# Designing a minibinder against a Bacteroidota RNA methyltransferase

A histidine on a loop marked the chosen site on this RNA methyltransferase from Bacteroidota, offering both a ring to pack against and nitrogens for hydrogen bonding. Around it lay an arginine, a tyrosine, a second histidine and two lysines. All structures and outcomes described here are computed predictions, and none was tested by experiment.

Target sequence: MQKLPHNDIVRISPNNLSTTERHPIVLLLDNIRSAHNVGSSLRSADGALIEQVILSGYSPSPDHKSAMKTALGAQDFVPWTQSVDPAQTIRDYKKKGYIIAALEITDSPTQVDELSMSHFPLLLIAGNEVNGVSDEIMNLCDLSIEIPQYGAKQSLNVSVAVGIALFNLVERYRSFAQPNLV

Starting 91-residue minibinder: ENKIKFYIVEPEELEDFREDYGGENIAAIEIPDPDDLSSEENAAIDEFLSVLAKASGGTGIISLEEFKEIFEEYKDSLAVNVHFLNEDLLQ

Predicted complex (target, then binder):
């Protein structure tokens, strides 16, 4: 087998992104300290072709030099906005019919393979590198998604967890919208 | 009134950040690795950053006077260093 050269990898043209139907998933990054984690999450959001990224609280803006280094231009392809009041933003998305999911380790996690079509559209929340999703925000969530850990470390870096969660959610959503290939 | 943009930076980013943004009206807030800080120090940093974000309306842009007032309120409990990249902003 041979690796594909970069120029042979087919992707959606940037000119066509404004008309491309996105997966019905929104990512809210609440109080992320590291611009590297914001940029990496934006790159994952582009790869998963999600609806939008919301940066709330003190999360670095994508114009931060370190965010641009890890996003590698994804900040120009993924819609993103800023929110000063994440709790109000979440309530607004609830009113639109979004299921609100925290990316967190809890005593009652939901596995992605347990989700049905009724769990989309979905707003996924990732929180602070130190404390995760705040208790106030957790109280607004309908469910929590956990990435099971089998090793010695208690958790993953937030941008890594975001990448795994977004692609798992996309694959789950696509299993409803695409013919069964069995 | 002087407006500044504030950015959170890690200690190892600071030199590159100064090179890229030197002379601009920027406050670089240097925050140590959270694993090197107590839970109380981390909580104080999160509160300080949240107050700044709210005061800036989420834009990261704030008056120098208001930034200094907020920083002065918290500085004795914070394990951060603030670097003004435009030296004209230093008293």
């Amino acid at each position: 087998m041979q690796k594909l050269p970069h120029n042979d990898i087919v992707r959606i043209s940037p000119n066509n992104l404004s008309t491309t139907e996105r997966h019905p998933i929104v990512l809210l990054l609440d109080n992320i300290r590291s611009a590297h984690n914001v940029g990496s999450s934006l790159r994952s959001a582009d790869g998963a072709l999600i609806e939008q990224v919301i940066l709330s609280g003190y999360s670095p803006s994508p114009d931060h030099k370190s965010a641009m280094k890890t996003a590698l231009g994804a900040q120009d392809f993924v819609p993103w906005t800023q929110s000063v009041d994440p709790a109000q933003t979440i309530r607004d998305y609830k009113k639109k019919g979004y299921i609100i999911a925290a990316l967190e380790i809890t005593d009652s996690p939901t596995q992605v393979d347990e989700l049905s079509m009724s769990h989309f559209p979905l707003l996924l929340i990732a929180g602070n590198e130190v404390n995760g999703v705040s208790d106030e925000i957790m109280n607004l969530c309908d469910l929590s998604i956990e990435i099971p850990q089998y090793g010695a470390k208690q958790s993953l870096n937030v941008s890594v967890a975001v990448g795994i969660a977004l692609f798992n959610l996309v694959e789950r959503y696509r299993s409803f919208a695409q013919p069964n290939l069995v | 009134e002087n407006k500044i943009k504030f950015y959170i930076v890690e200690p190892e980013e600071l030199e590159d950040f100064r090179e890229d943004y030197g002379g601009e009206n920027i406050a670089a807030i240097e925050i140590p690795d959270p694993d090197d800080l107590s839970s109380e120090e981390n909580a104080a940093i999160d509160e300080f950053l949240s107050v700044l974000a709210k005061a800036s309306g989420g834009t990261g842009i704030i008056s120098l006077e208001e930034f200094k007032e907020i920083f002065e309120e918290y500085k004795d409990s914070l394990a951060v260093n603030v670097h003004f990249l435009n030296e004209d902003l230093l008293q």

The binder's first strand and first helix met target H64 and the nearby H36, K65, S66 and K69. Its second helix lay against target R33, Y58 and V130. Each variant was built on, and compared with, the best design so far, called the template.

## V9->Q and E10->S

Binder V9, on the first strand, grazed target H64, and E10, in the following loop, hydrogen-bonded to target S34. With V9->Q and E10->S, the binder was predicted to bind more loosely.

Q9 hydrogen-bonded to target H64 and S66, but S10 made no steady contact, perhaps being too short. The backbone hydrogen bonds from binder I8 to target H64 and binder G58 to target Q82 also disappeared. The pair was dropped.

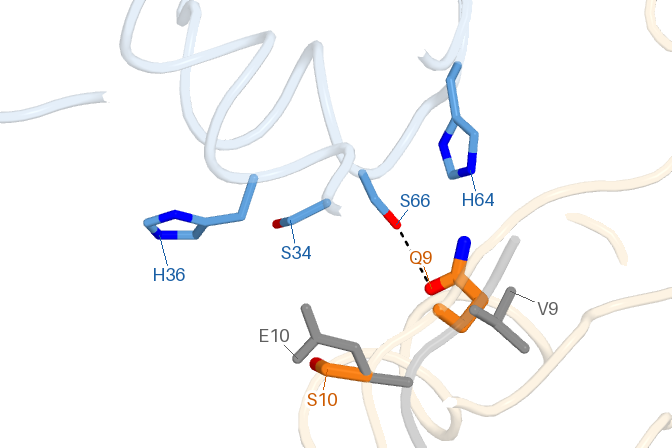
V9->Q and E10->S near target S34, H36, H64 and S66, with old side chains gray, new ones orange and target residues blue. The close-ups each come from a single predicted structure, whose polar contacts are dashed; the text follows the consensus of the predictions, so the two can differ.

## N2->P, V9->I and E13->D

Binder N2 had no steady contact, V9 grazed target H64, and E13, on the first helix, hydrogen-bonded to target H36 and S66 while packing on H36. The computed result of N2->P, V9->I and E13->D was tighter binding.

Each new residue behaved much like its predecessor, while binder D46 gained a hydrogen bond to target N128. The shorter aspartate may have held the same partners with less flexibility to lose, but no single replacement could be credited. This variant became the template.

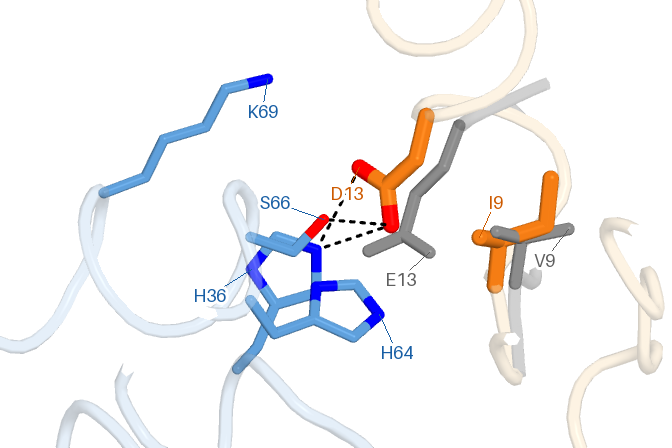
E13->D and V9->I with target H36, H64, S66 and K69.

## D20->N and L49->F

Binder D20, on the first helix, formed a salt bridge with target K65, and L49, on the second, packed on target Y58. D20->N and L49->F probably left the binder less tightly bound, according to the prediction.

N20 still lay against K65 and F49 against Y58, but the neutral amide could not form the salt bridge. The lost charge was a plausible cause, although the bulkier ring may have contributed. Neither was kept.

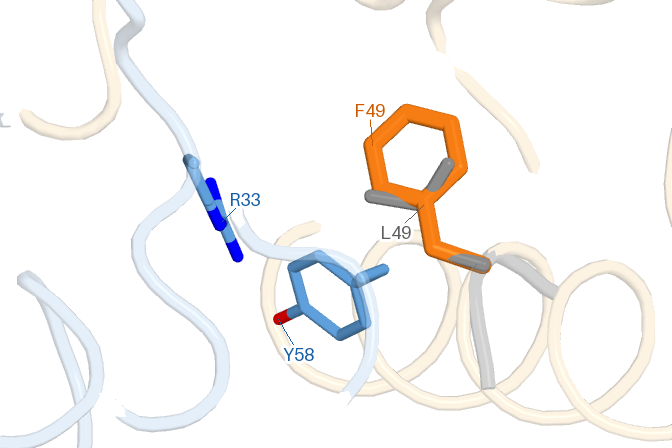
L49->F with target R33 and Y58.

## K3->L and I31->V

Binder K3, on the first strand, had no steady contact, and the loop residue I31 only brushed target R33. For K3->L and I31->V, the model expected binding to rise.

L3 and V31 added no contacts, and the bond from binder D46 to target N128 was lost, so the interface did not explain the gain. Both replacements entered the template.

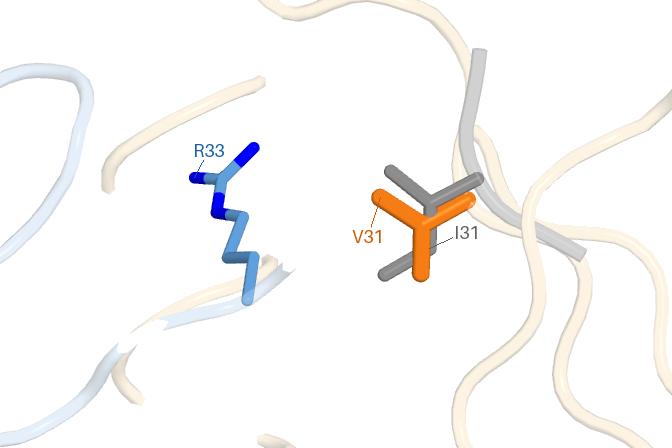
I31->V beside target R33.

## Y7->D and V31->H

Binder Y7, on the first strand, packed on target H64, while V31 brushed target R33. Carrying Y7->D and V31->H, the binder was predicted to bind far more loosely.

D7 still touched H64 and H31 packed on R33, but binder G58 lost its bond to target Q82. Aspartate offered much less packing surface than tyrosine and brought a negative charge near target D63, either of which may have hurt. The template stood.

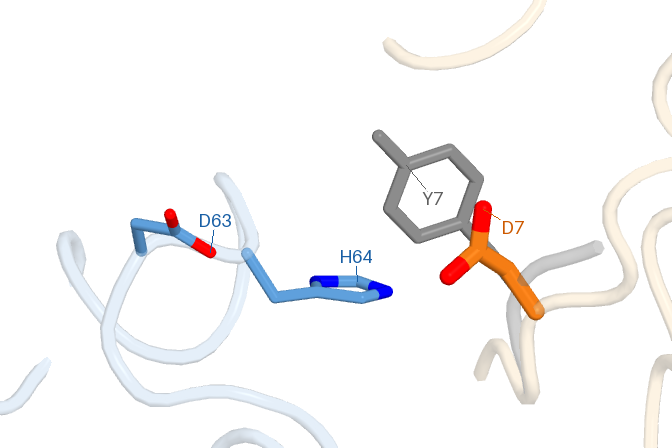
Y7->D with target D63 and H64.

## K5->E, D13->E and D20->E

Binder K5 could form a salt bridge with target D63, D13 hydrogen-bonded to target H36 and S66, and D20 lay near target K65. The calculation for K5->E, D13->E and D20->E gave much weaker binding.

E5 lost the bridge, E13 kept the hydrogen bonds, and E20 paired with target K69. Binder F17 no longer packed on target H64. Charge repulsion at position 5 and displacement by the longer acids were both possible causes. All were discarded.

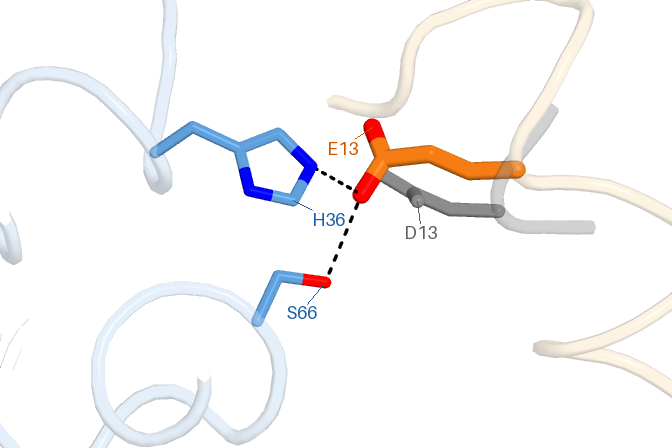
D13->E with target H36 and S66.

## E69->A

Binder E69, on the third helix, had no steady contact with the target. E69->A was predicted to leave the binder about as tightly bound.

Alanine made no contact either, as suited a position outside the interface. The template kept E69.

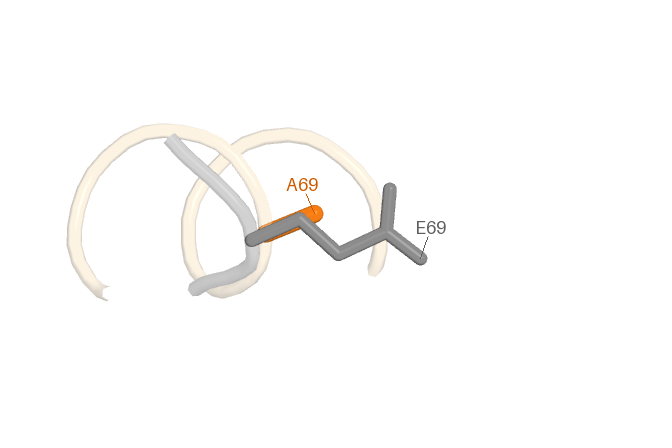
E69->A, with no target residue close enough to be drawn.

## E10->L and N42->Q

Binder E10 hydrogen-bonded to target S34. N42, on the second helix, bonded to target R33 through both backbone and side-chain interactions and packed on target V130. For E10->L and N42->Q, the model expected binding to fall sharply.

L10 merely grazed target S34 and H36, having no polar tip to offer them. Q42 retained both partners but lost the backbone hydrogen bond, suggesting that its extra length altered the fit. Both were set aside.

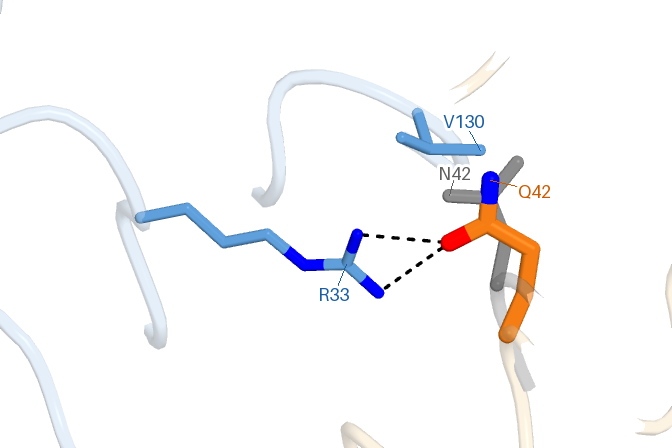
N42->Q with target R33 and V130.

## Y7->K and A53->T

Binder Y7 packed on target H64, and A53, on the second helix, on target Y58. With Y7->K and A53->T, the binder was predicted to hold the target more loosely.

K7 made no steady contact, T53 packed on target G57 instead of Y58, and binder G58 lost its bond to target Q82. New contacts from binder E10 and D13 apparently did not make up for the lost ring packing. The template was unchanged.

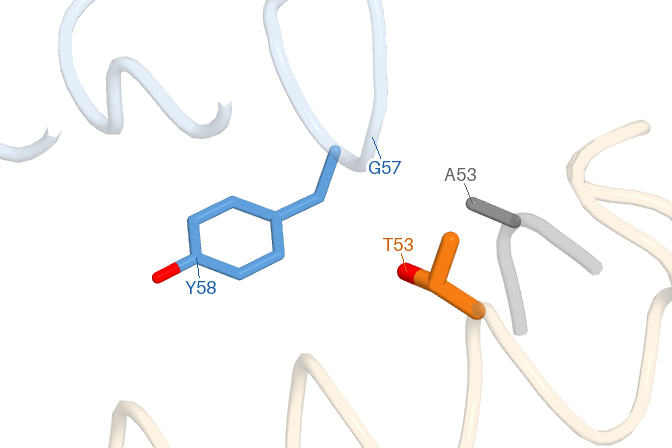
A53->T with target G57 and Y58.

## F6->Y

Binder F6, on the first strand, had no steady target contact. The computed effect of F6->Y was tighter binding.

Y6 did not engage the target either, so the contacts gave no explanation. The added hydroxyl may have acted within the binder, beside the interface residues Y7 and I8. Y6 was carried forward.

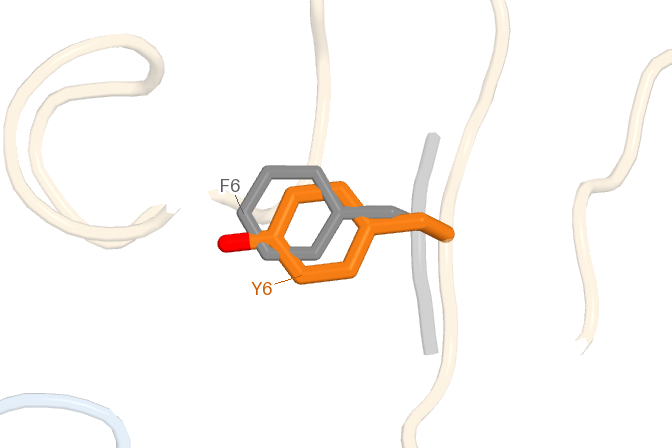
F6->Y, with no target residue near enough to be drawn.

## P34->T

Binder P34, in a loop, packed on target V130. By the prediction, P34->T probably left the binder bound just as tightly.

T34 packed on V130 and also on target R33, suggesting that another compact side chain could fill the role. With no clear gain, P34 stayed.

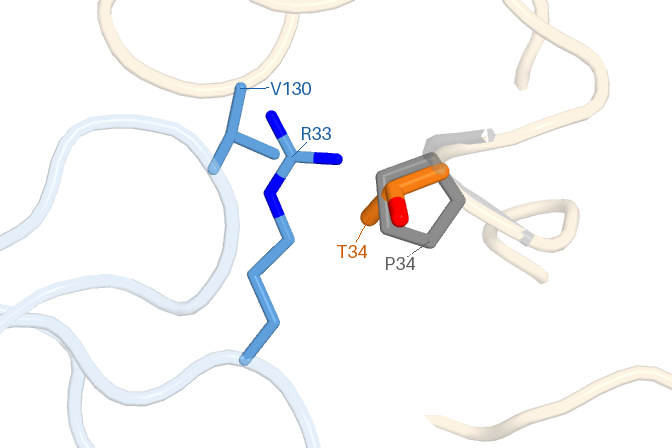
P34->T with target R33 and V130.

## S50->K and A53->G

On the binder's second helix, S50 brushed target N31 and Y58, and A53 packed on Y58. For S50->K and A53->G, the model expected binding to drop.

K50 packed on Y58, but G53 made no steady contact, and binder G58 again lost its bond to target Q82. Glycine removed the packing methyl group and may have loosened the helix. The pair was dropped.

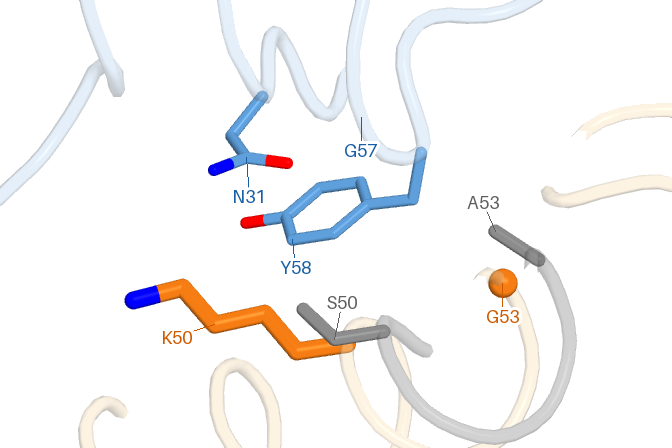
S50->K and A53->G with target N31, G57 and Y58.

## I8->M and D16->E

The backbone of binder I8 hydrogen-bonded to target H64, and D16, on the first helix, formed a salt bridge with target K69. The variant bearing I8->M and D16->E was predicted to bind more loosely.

Both interactions survived, and M8 added packing on target Y58 and P60. However, binder F17 came away from target H64 and K65, so the longer side chains may have shifted the first helix. Neither was retained.

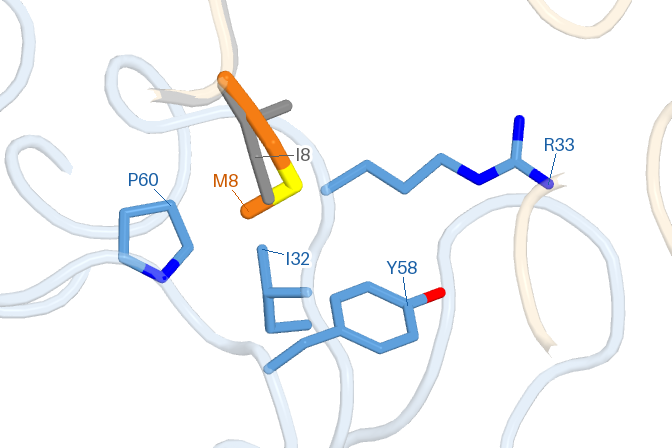
I8->M with target I32, R33, Y58 and P60.

## I9->H, D13->F and D46->N

Binder I9 grazed target H64, and D13 hydrogen-bonded to target H36 and S66. D46, on the second helix, formed a salt bridge with target R33 and a hydrogen bond to target Y58. Much weaker binding was computed for I9->H, D13->F and D46->N.

H9 still only grazed H64. F13 packed on target H36, S66 and K69 without hydrogen bonding, and N46 bonded to target R33, Y58 and N128 without a salt bridge. Binder I8 also lost its backbone bond to H64. Removing two acids from a basic site was a likely cause, and the template stood.

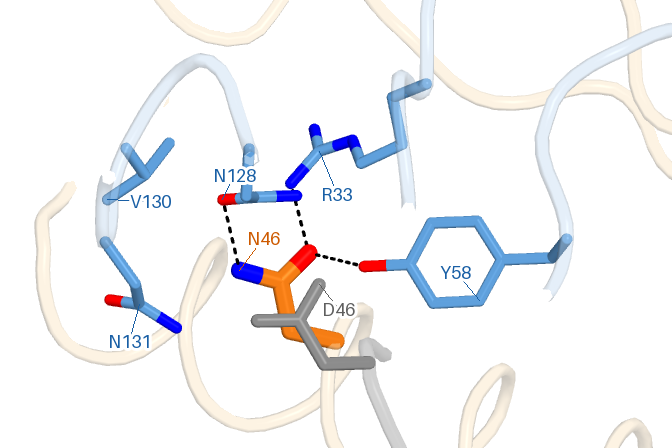
D46->N with target R33, Y58, N128, V130 and N131.

## Y7->Q, F17->V and P34->Q

Binder Y7 packed on target H64, F17 of the first helix on target H64 and K65, and P34 on target V130. Y7->Q, F17->V and P34->Q were predicted to leave the binder far less tightly bound.

Q7 and Q34 kept their partners, but V17 had no steady contact. Losing both aromatic rings around H64 was the likeliest reason, though the replacements were not separated. None was kept.

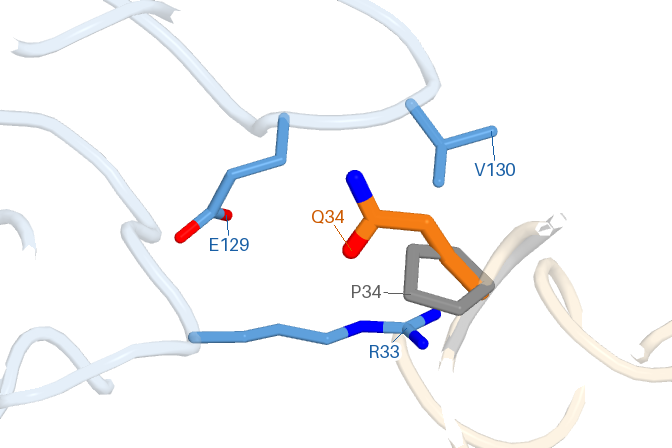
P34->Q with target R33, E129 and V130.

## E10->K

Binder E10 hydrogen-bonded to target S34. For E10->K alone, the model expected binding to fall steeply.

K10 only skimmed target S34 and H36, and binder D13 lost its hydrogen bonds to target H36 and S66. Like serine and leucine earlier, lysine failed to keep the S34 bond, and its positive charge may also have disturbed the neighbouring network. E10 remained.

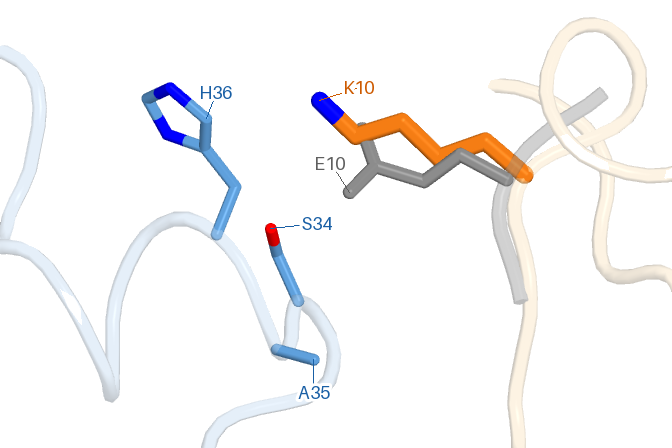
E10->K with target S34, A35 and H36.

## D13->T, F17->D and N42->W

Binder D13 bonded to target H36 and S66, F17 packed on target H64 and K65, and N42 engaged target R33 and V130. With D13->T, F17->D and N42->W, the binder was predicted to bind far more loosely.

The model could not place this variant on the target with confidence, so no new contacts could be assigned. Altering three interface positions together may have left too little to orient it. It was discarded.

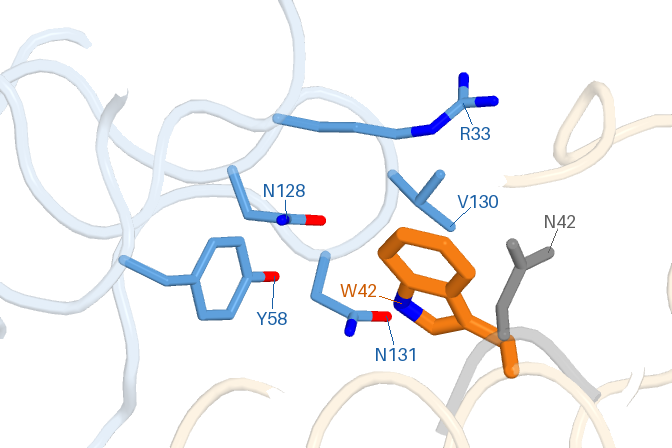
N42->W with target R33, Y58, N128, V130 and N131.

## D46->E

Binder D46 paired with target R33 and hydrogen-bonded to target Y58. The computed outcome of D46->E was much weaker binding.

E46 kept both interactions, added a hydrogen bond to target N128 and packed on Y58, so the contacts did not explain the loss. The extra methylene may have strained a closely fitted arrangement. D46 was retained.

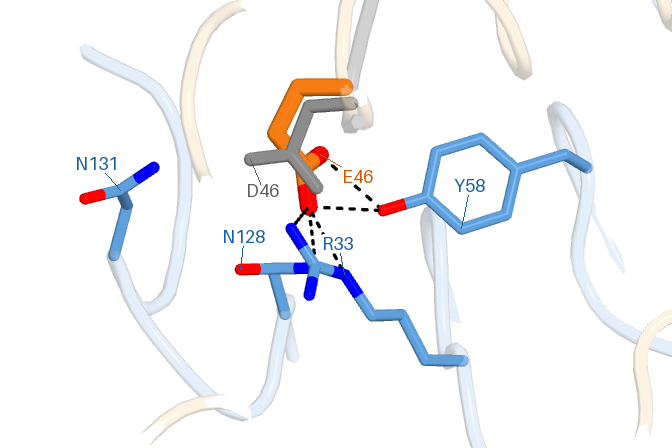
D46->E with target R33, Y58, N128 and N131.

## The final design and what the target favors

The best design carried N2->P, K3->L, F6->Y, V9->I, E13->D and I31->V. It was predicted to bind far more tightly than the starting binder, with a confidently modelled interface.

Final sequence: EPLIKYYIIEPEDLEDFREDYGGENIAAIEVPDPDDLSSEENAAIDEFLSVLAKASGGTGIISLEEFKEIFEEYKDSLAVNVHFLNEDLLQ

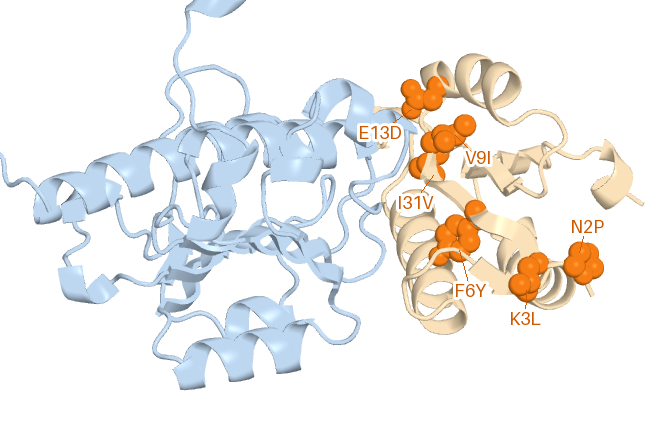
The final complex, with the target pale blue, the binder pale orange and side chains that differ from the start shown as orange spheres.

The predictions favored acids facing the target's polar and basic groups: binder E10 at S34, D13 at H36 and S66, D16 at K69, D20 at K65, and D46 at R33 and Y58. Single replacements supported E10 and D46 most directly, while the other preferences were inferred from combinations.

They also favored aromatic binder residues at 7 and 17 around target H64, asparagine at 42 for target R33 and V130, and a compact residue such as proline or threonine at 34. Binder L49 and A53 supplied modest hydrophobic side chains against target Y58, and I45 packed on target R33. Backbone bonds from binder I8 to target H64 and binder G58 to target Q82 completed the interface. Away from it, tyrosine was preferred at binder position 6.

The predictions argued against neutralizing or reversing the interface acids, removing the rings around target H64, and lengthening side chains that already reached their partners. Added contacts alone were a poor guide, and the favored designs preserved the core contacts through conservative or peripheral replacements.